The binder covers a mixed surface on its target, a DUF1667 domain-containing protein from Bacillota. On one side lies a threonine-rich strand with loops nearby, and on the other a helical face where leucine and methionine sit beside lysines.

Target sequence: MIKHITCTVCPLSCEITLEIGENNEIISLTGNRCNRGKVYATKEHTAPERTLTTTVRVRGGVHPLLPVRTDQPIPKGKLKEAMLATAQLEVEAPVKMGTVIVENFLDLGVNLVASRDLERG

Starting minibinder, 69 residues: GPEEKAREALNYYIAMFKEMVEENDGDAPLTKEEVKKIVDIIKKVMGFSDEIAQELYDGMVDIFVPENS

The predicted pose of the binder on its target:
Amino acid sequence: MIKHITCTVCPLSCEITLEIGENNEIISLTGNRCNRGKVYATKEHTAPERTLTTTVRVRGGVHPLLPVRTDQPIPKGKLKEAMLATAQLEVEAPVKMGTVIVENFLDLGVNLVASRDLERG
Amino acid sequence: GPEEKAREALNYYIAMFKEMVEENDGDAPLTKEEVKKIVDIIKKVMGFSDEIAQELYDGMVDIFVPENS
């Protein structure tokens, strides 16, 4: 199987080509210009992670929604669960940027944090 | 009015979801079933009308569901 990954480690944005075997192993990796691209593409294939950026409902705020994000990337396969969990959340104003909304979010070892201040309305 | 505030919230959701997918280089897919579940929750929490909930669903399908877009 052939898989293409764009490296985001540096501005060169190398197009990395992976050949994947039957056991999901990397048979070959080409197109990287440096070892950091090899490491990046290997991790992206074996343990893809994604950033969650969304919003949660706020009671009593000047606005009804608060931008939130995880303070570290989460496994790609957890994005659906993360979106379902955040869609159910409600917080009360005021909220300060950086406030931990949920500690150890989804038992992933990351925190869900406020991305902006939100004042009481 | 309340309908205008709901539309502002709808637009905010759509903008944030677009940002999330862009931040992930377009690789954050959901199924239509998963989108529907998320929309039903948001509709309940936000008190969206059927019309606004449908617009959220349509927008999220465009953002998250791969149809060779």

The binder's first helix runs along target T53 to T55 and reaches L65. The following loop meets target R50 and K76, and the second helix crosses target K80, M83 and L84. All structures are computed, and every verdict on binding is a prediction from scoring a modeled interface, not a measurement.

## Round 1: Y12K and N24E

In the starting design, first-helix Y12 rests on target L65 and P67, while loop residue N24 touches target R50 and hydrogen-bonds to the T51 backbone. Y12K with N24E is predicted to impair binding severely. The variant cannot be placed reliably, so its contacts offer no explanation, and the start remains the current lead.

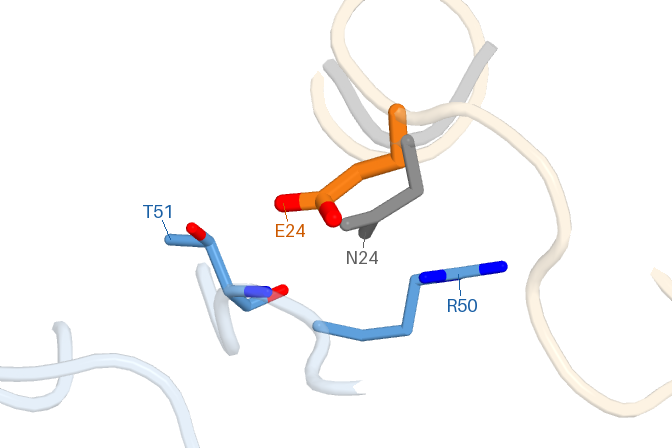
N24E near target R50 and T51, with the variant overlaid on the earlier pose, the old side chain gray, the new one orange and target residues blue. The close-ups each come from a single predicted structure, whose polar contacts are dashed; the text counts only contacts that most of the models share.

## Round 2: M16A and E23V

Both edits shorten first-helix side chains. M16 contacts target T54, and E23 touches target T51, hydrogen-bonds to T53 and forms a salt bridge with R69. The pair is predicted to be beneficial and enters the current lead.

A16 keeps target T54 and adds a backbone hydrogen bond to T53, while V23 retains only T51. Binder E8 gains target H63 and P64, and binder A9 gains L65, although some contacts with target T55 and K80 lapse. Less bulk may let the helix settle closer to the strand, but neither edit can be credited alone.

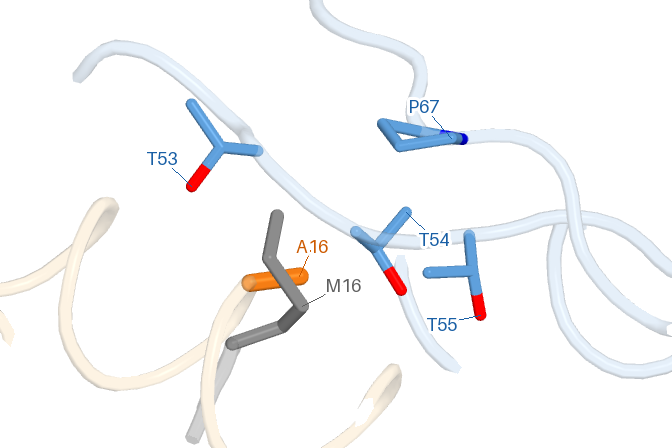
M16A beside target T53, T54, T55 and P67.

## Round 3: L30K and E34D

L30K charges a loop residue that lies against target M83, and E34D shortens a second-helix residue touching target K80. The combination is computed to be strongly unfavorable and is dropped. No dependable binding mode emerges, though a lysine could plausibly be ill suited to a hydrophobic site bordered by positive charges.

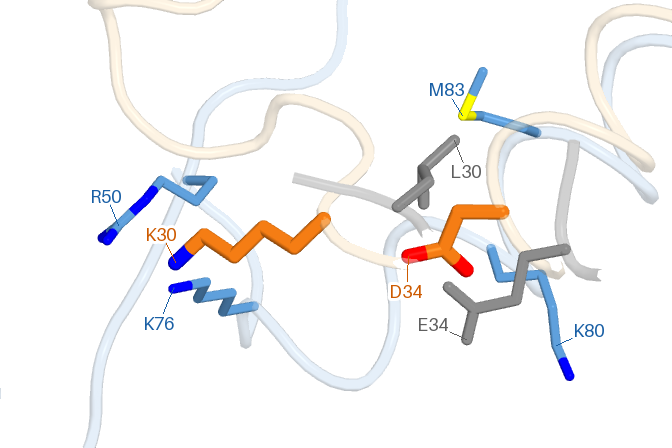
L30K and E34D overlaid on the earlier pose, near target R50, K76, K80 and M83.

## Round 4: Y12S and I41V

In the current lead, Y12 hydrogen-bonds to target H63 and contacts H63, L65 and P67, while second-helix I41 meets target L84 and Q88. With Y12S and I41V, predicted affinity is higher, and both are carried forward.

S12 touches only target L65, and V41 keeps both partners. The contacts do not explain the gain, but the aromatic ring appears dispensable.

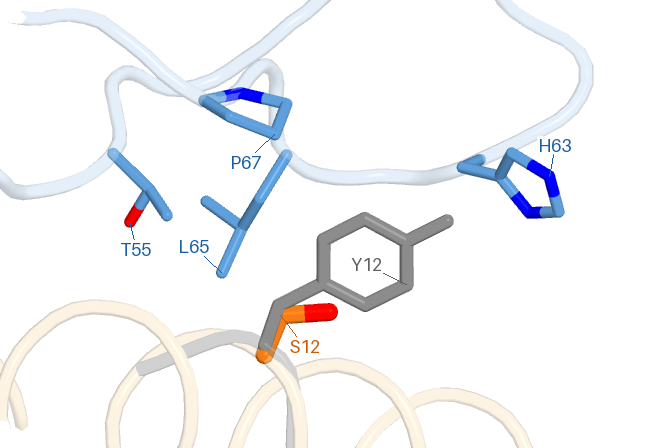
Y12S among target T55, H63, L65 and P67.

## Round 5: A28S and K37E

A28S alters a loop residue that grazes target L79. K37E reverses a second-helix charge lying close to target K80. The variant is superior by the score and becomes the current lead.

E37 forms a salt bridge with target K80 and lies against K80 and L84, while S28 stays peripheral and binder M20 picks up target L79. Turning repulsion into attraction is the likeliest explanation, although K37E is not tested alone.

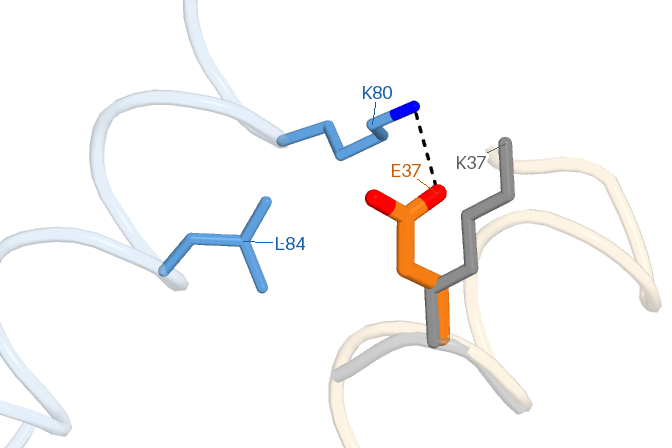
K37E beside target K80 and L84.

## Round 6: E19K and N24E

E19K changes a first-helix residue resting on target T53, and N24E again replaces the amide that engages target R50 and T51. Together they are predicted to be deleterious and are not retained.

K19 still touches target T53 but approaches the like-charged R116. E24 loses both partners and only brushes target T6. Repulsion may contribute, as may glutamate's inability to donate a hydrogen bond to the target backbone.

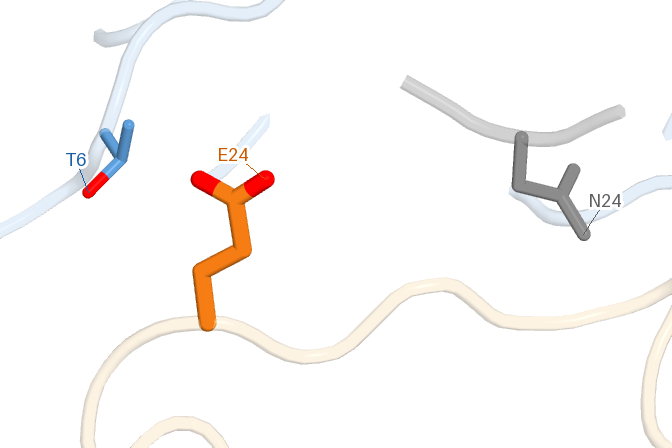
N24E near target T6, with the old binder overlaid on the new pose.

## Round 7: M20I and F64R

First-helix M20 contacts target L52, T53 and L79, and third-helix F64 contacts target M83. Introducing M20I and F64R makes predicted affinity much lower.

I20 keeps target L52 and the backbone hydrogen bond to T53 but no longer reaches L79. R64 finds no stable partner, and binder F17 also leaves target M83. A shorter, branched residue and a new charge probably disturb the same hydrophobic cluster.

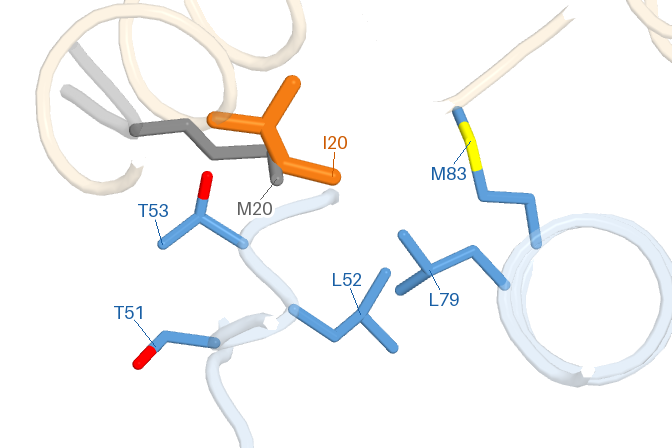
M20I among target L52, T53, L79 and M83.

## Round 8: V23Q and I38M

V23Q replaces the valine on target T51, and I38M replaces a second-helix isoleucine seated against target K80, M83 and L84. The result is far inferior by the score.

Q23 merely skims target T53, M38 loses target K80, and backbone hydrogen bonds from binder A16 and D27 disappear. Longer, flexible side chains may fit these sites less snugly than compact, branched ones.

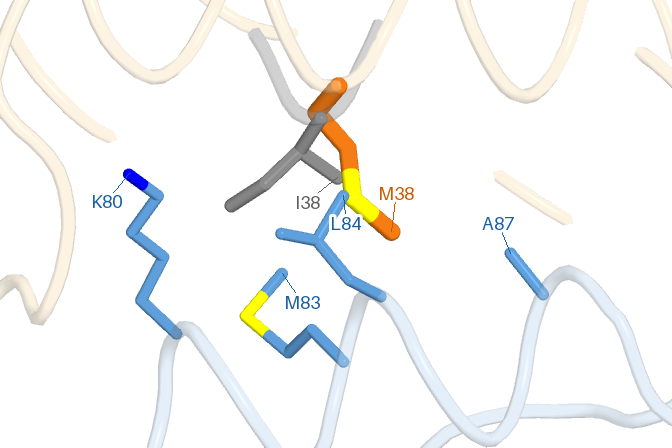
I38M beside target K80, M83, L84 and A87.

## Round 9: E37L and I38W

E37L removes the acid paired with target K80, while I38W enlarges its neighbor on target K80, M83 and L84. The edits are predicted to be strongly deleterious.

L37 hardly reaches target K80, and W38 holds only target M83. The lost salt bridge and an oversized ring could both loosen the second helix.

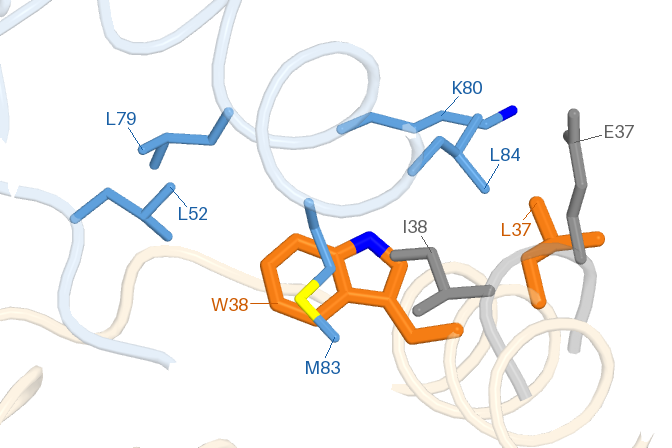
I38W and E37L near target L79, K80, M83 and L84.

## Round 10: Y13S and E37D

Y13S trims a first-helix ring lying on target L65. E37D shortens the acid that contacts target K80 and L84. This pair is computed to be unfavorable.

D37 preserves the salt bridge but loses target L84, and S13 makes only glancing contact with target T55 and L65. Reduced packing seems to outweigh a new salt bridge between binder E19 and target R69.

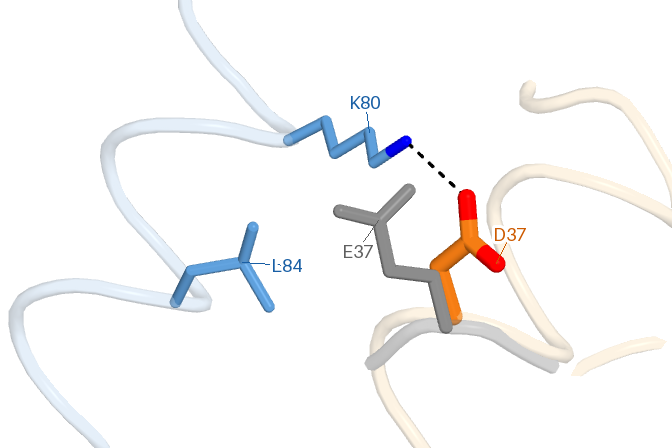
E37D beside target K80 and L84.

## Round 11: A16F and I38L

A16F places a ring where alanine touches target T54 and bonds through its backbone to T53. I38L reshapes the side chain on target K80, M83 and L84. The edits are predicted to impair binding greatly.

F16 exchanges its former contacts for target T55, P67 and R116, and L38 loses target K80. Binder E19 and V23 also lose packing, suggesting that the ring pushes the first helix away.

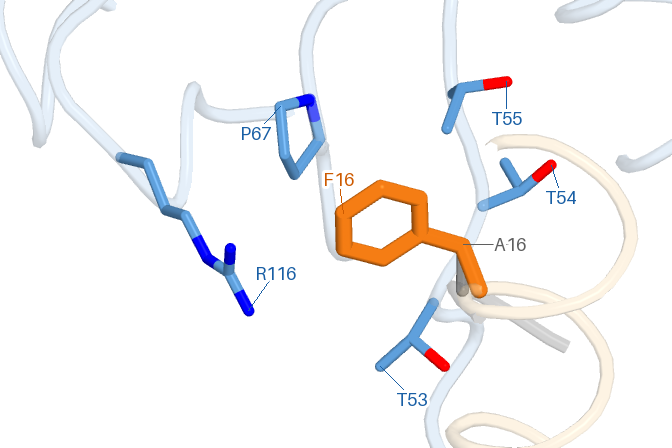
A16F among target T53, T54, T55, P67 and R116.

## Round 12: A16F and N24A

A16F, at the site facing target T53 and T54, now accompanies N24A, which removes the amide at target R50 and T51. Predicted affinity is far below that of the current lead.

F16 again shifts to target T55 and P67, A24 scarcely meets target R50, and binder M20 loses its hydrogen bond to target T53. Crowding at position 16 fits both phenylalanine variants, though each carries another edit.

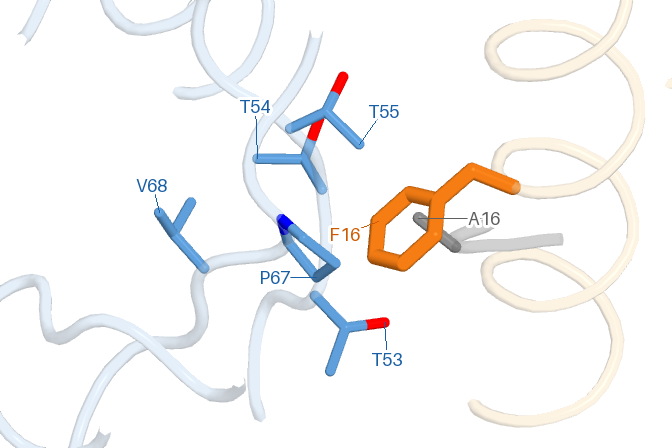
A16F among target T53, T54, T55, P67 and V68.

## Round 13: M20D and D27E

M20D puts an acid where methionine contacts target L52, T53 and L79. D27E lengthens a loop residue that forms salt bridges with target R50 and K76. The combination is computed to be highly unfavorable.

D20 pairs with target R50 and still engages T53 but abandons L52 and L79, while E27 loses both salt bridges. The new ion pair probably cannot replace the hydrophobic packing.

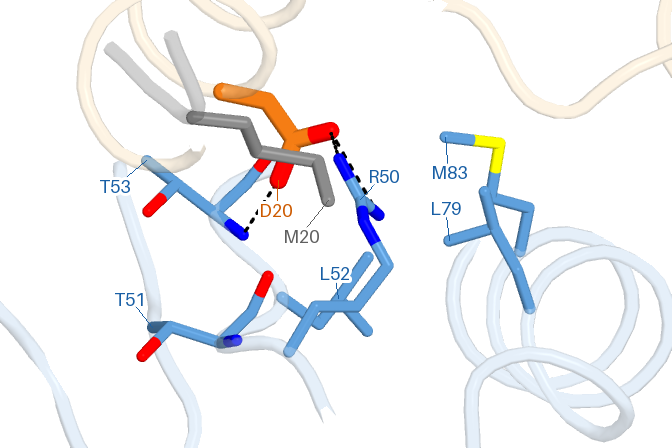
M20D near target R50, L52, T53 and L79.

## Round 14: A16T and V23L

A16T and V23L modestly enlarge the residues resting on target T54 and T51, respectively. The variant is inferior by the score.

T16 keeps the alanine's contacts and adds target T55 and P67, whereas L23 sits loosely near target T51, T53 and R69. The cost may come from crowding at position 16, a poorer fit at 23, or both.

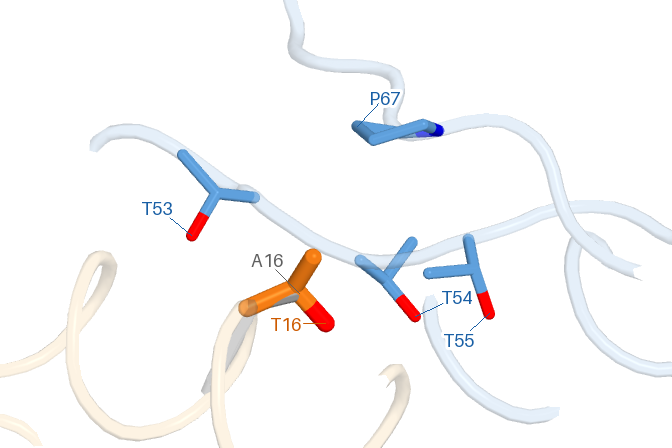
A16T beside target T53, T54, T55 and P67.

## Round 15: M20L and I38Q

M20L branches the side chain on target L52, T53 and L79, and I38Q makes the one on target K80, M83 and L84 polar. The pair is predicted to be severely deleterious. Its placement on the target is uncertain, so disruption of both hydrophobic sites is only an inference.

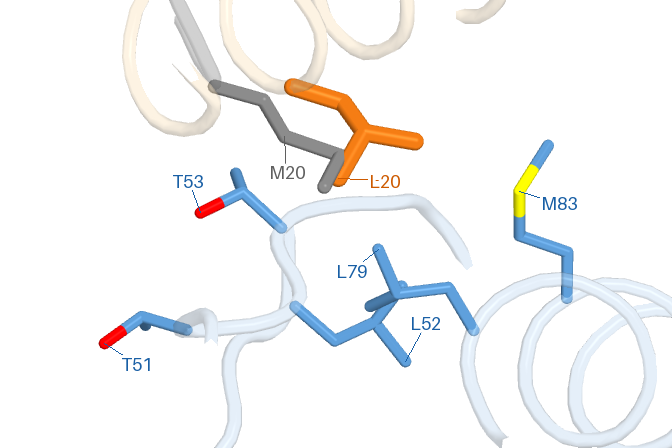
M20L near target L52, T53, L79 and M83.

## Round 16: D27Y and M46W

D27Y replaces the acid bridging target R50 and K76, and M46W enlarges a second-helix residue on target R57 and L65. Predicted affinity is lower.

W46 keeps both partners and adds target P64. Y27 loses the salt bridges and the backbone hydrogen bond to target R50. A loosened loop or an awkward fit for tryptophan could be responsible.

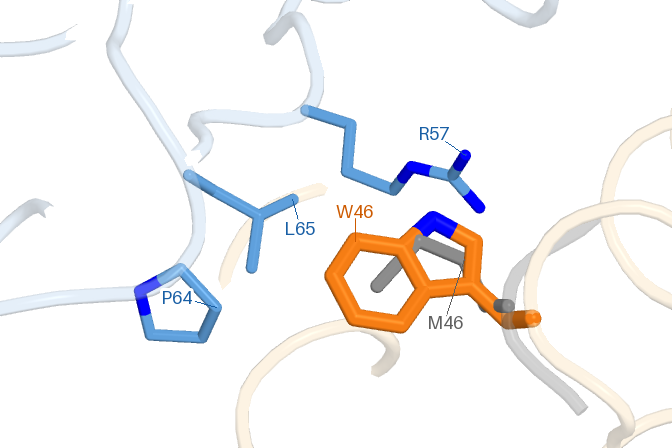
M46W beside target R57, P64 and L65.

## Round 17: D25L and D27L

D25L and D27L remove two loop acids, the first touching target T8 and the second paired with target R50 and K76. The change is predicted to be neutral, and the current lead stands.

L25 still touches target T8. L27 loses the salt bridges but keeps the backbone hydrogen bond to target R50, which binder S28 now also engages. The charges therefore seem replaceable when the loop stays attached in other ways.

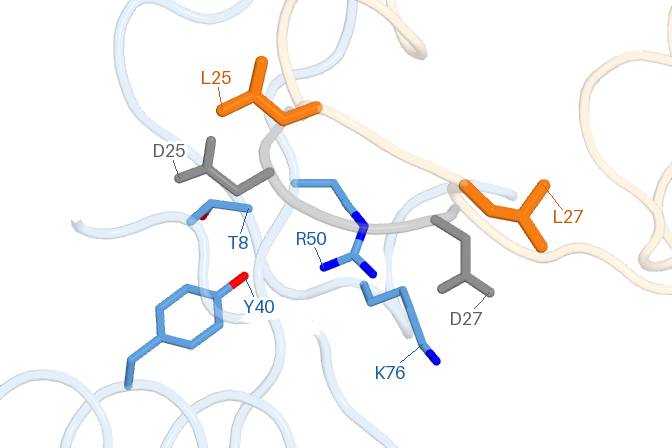
D27L and D25L near target T8, Y40, R50 and K76.

## The resulting design

The best design is the lead from round 5, which carries Y12S, M16A, E23V, A28S, K37E and I41V and is predicted to bind far better than the start.

Final sequence: GPEEKAREALNSYIAAFKEMVEVNDGDSPLTKEEVKEIVDVIKKVMGFSDEIAQELYDGMVDIFVPENS

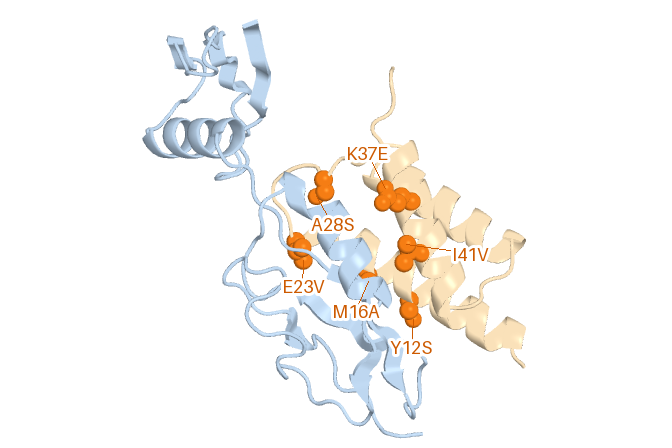
The final complex, with the target pale blue, the binder pale orange and side chains that differ from the start as orange spheres.

The predictions favor a hydrophobic center in which binder M20 reaches target L52 and L79, while binder F17, L30, I38 and F64 gather around target M83. Along the strand and its adjoining loop, they favor compact binder residues, alanine at 16 and valine at 23, with N24 bonding to the target T51 backbone. Near target L65, binder position 12 can be small, while Y13 and M46 appear worth keeping. Glutamate at binder position 37 offers both a charge complementary to target K80 and the reach to touch L84, whereas the acids at binder 25 and 27 appear optional.

Because all edits come in pairs, these preferences are inferences. On that basis, the predictions argue against bulk at binder position 16, replacing M20, N24 or I38, burying charge in the hydrophobic center, and placing positive residues beside the target's lysines and arginines.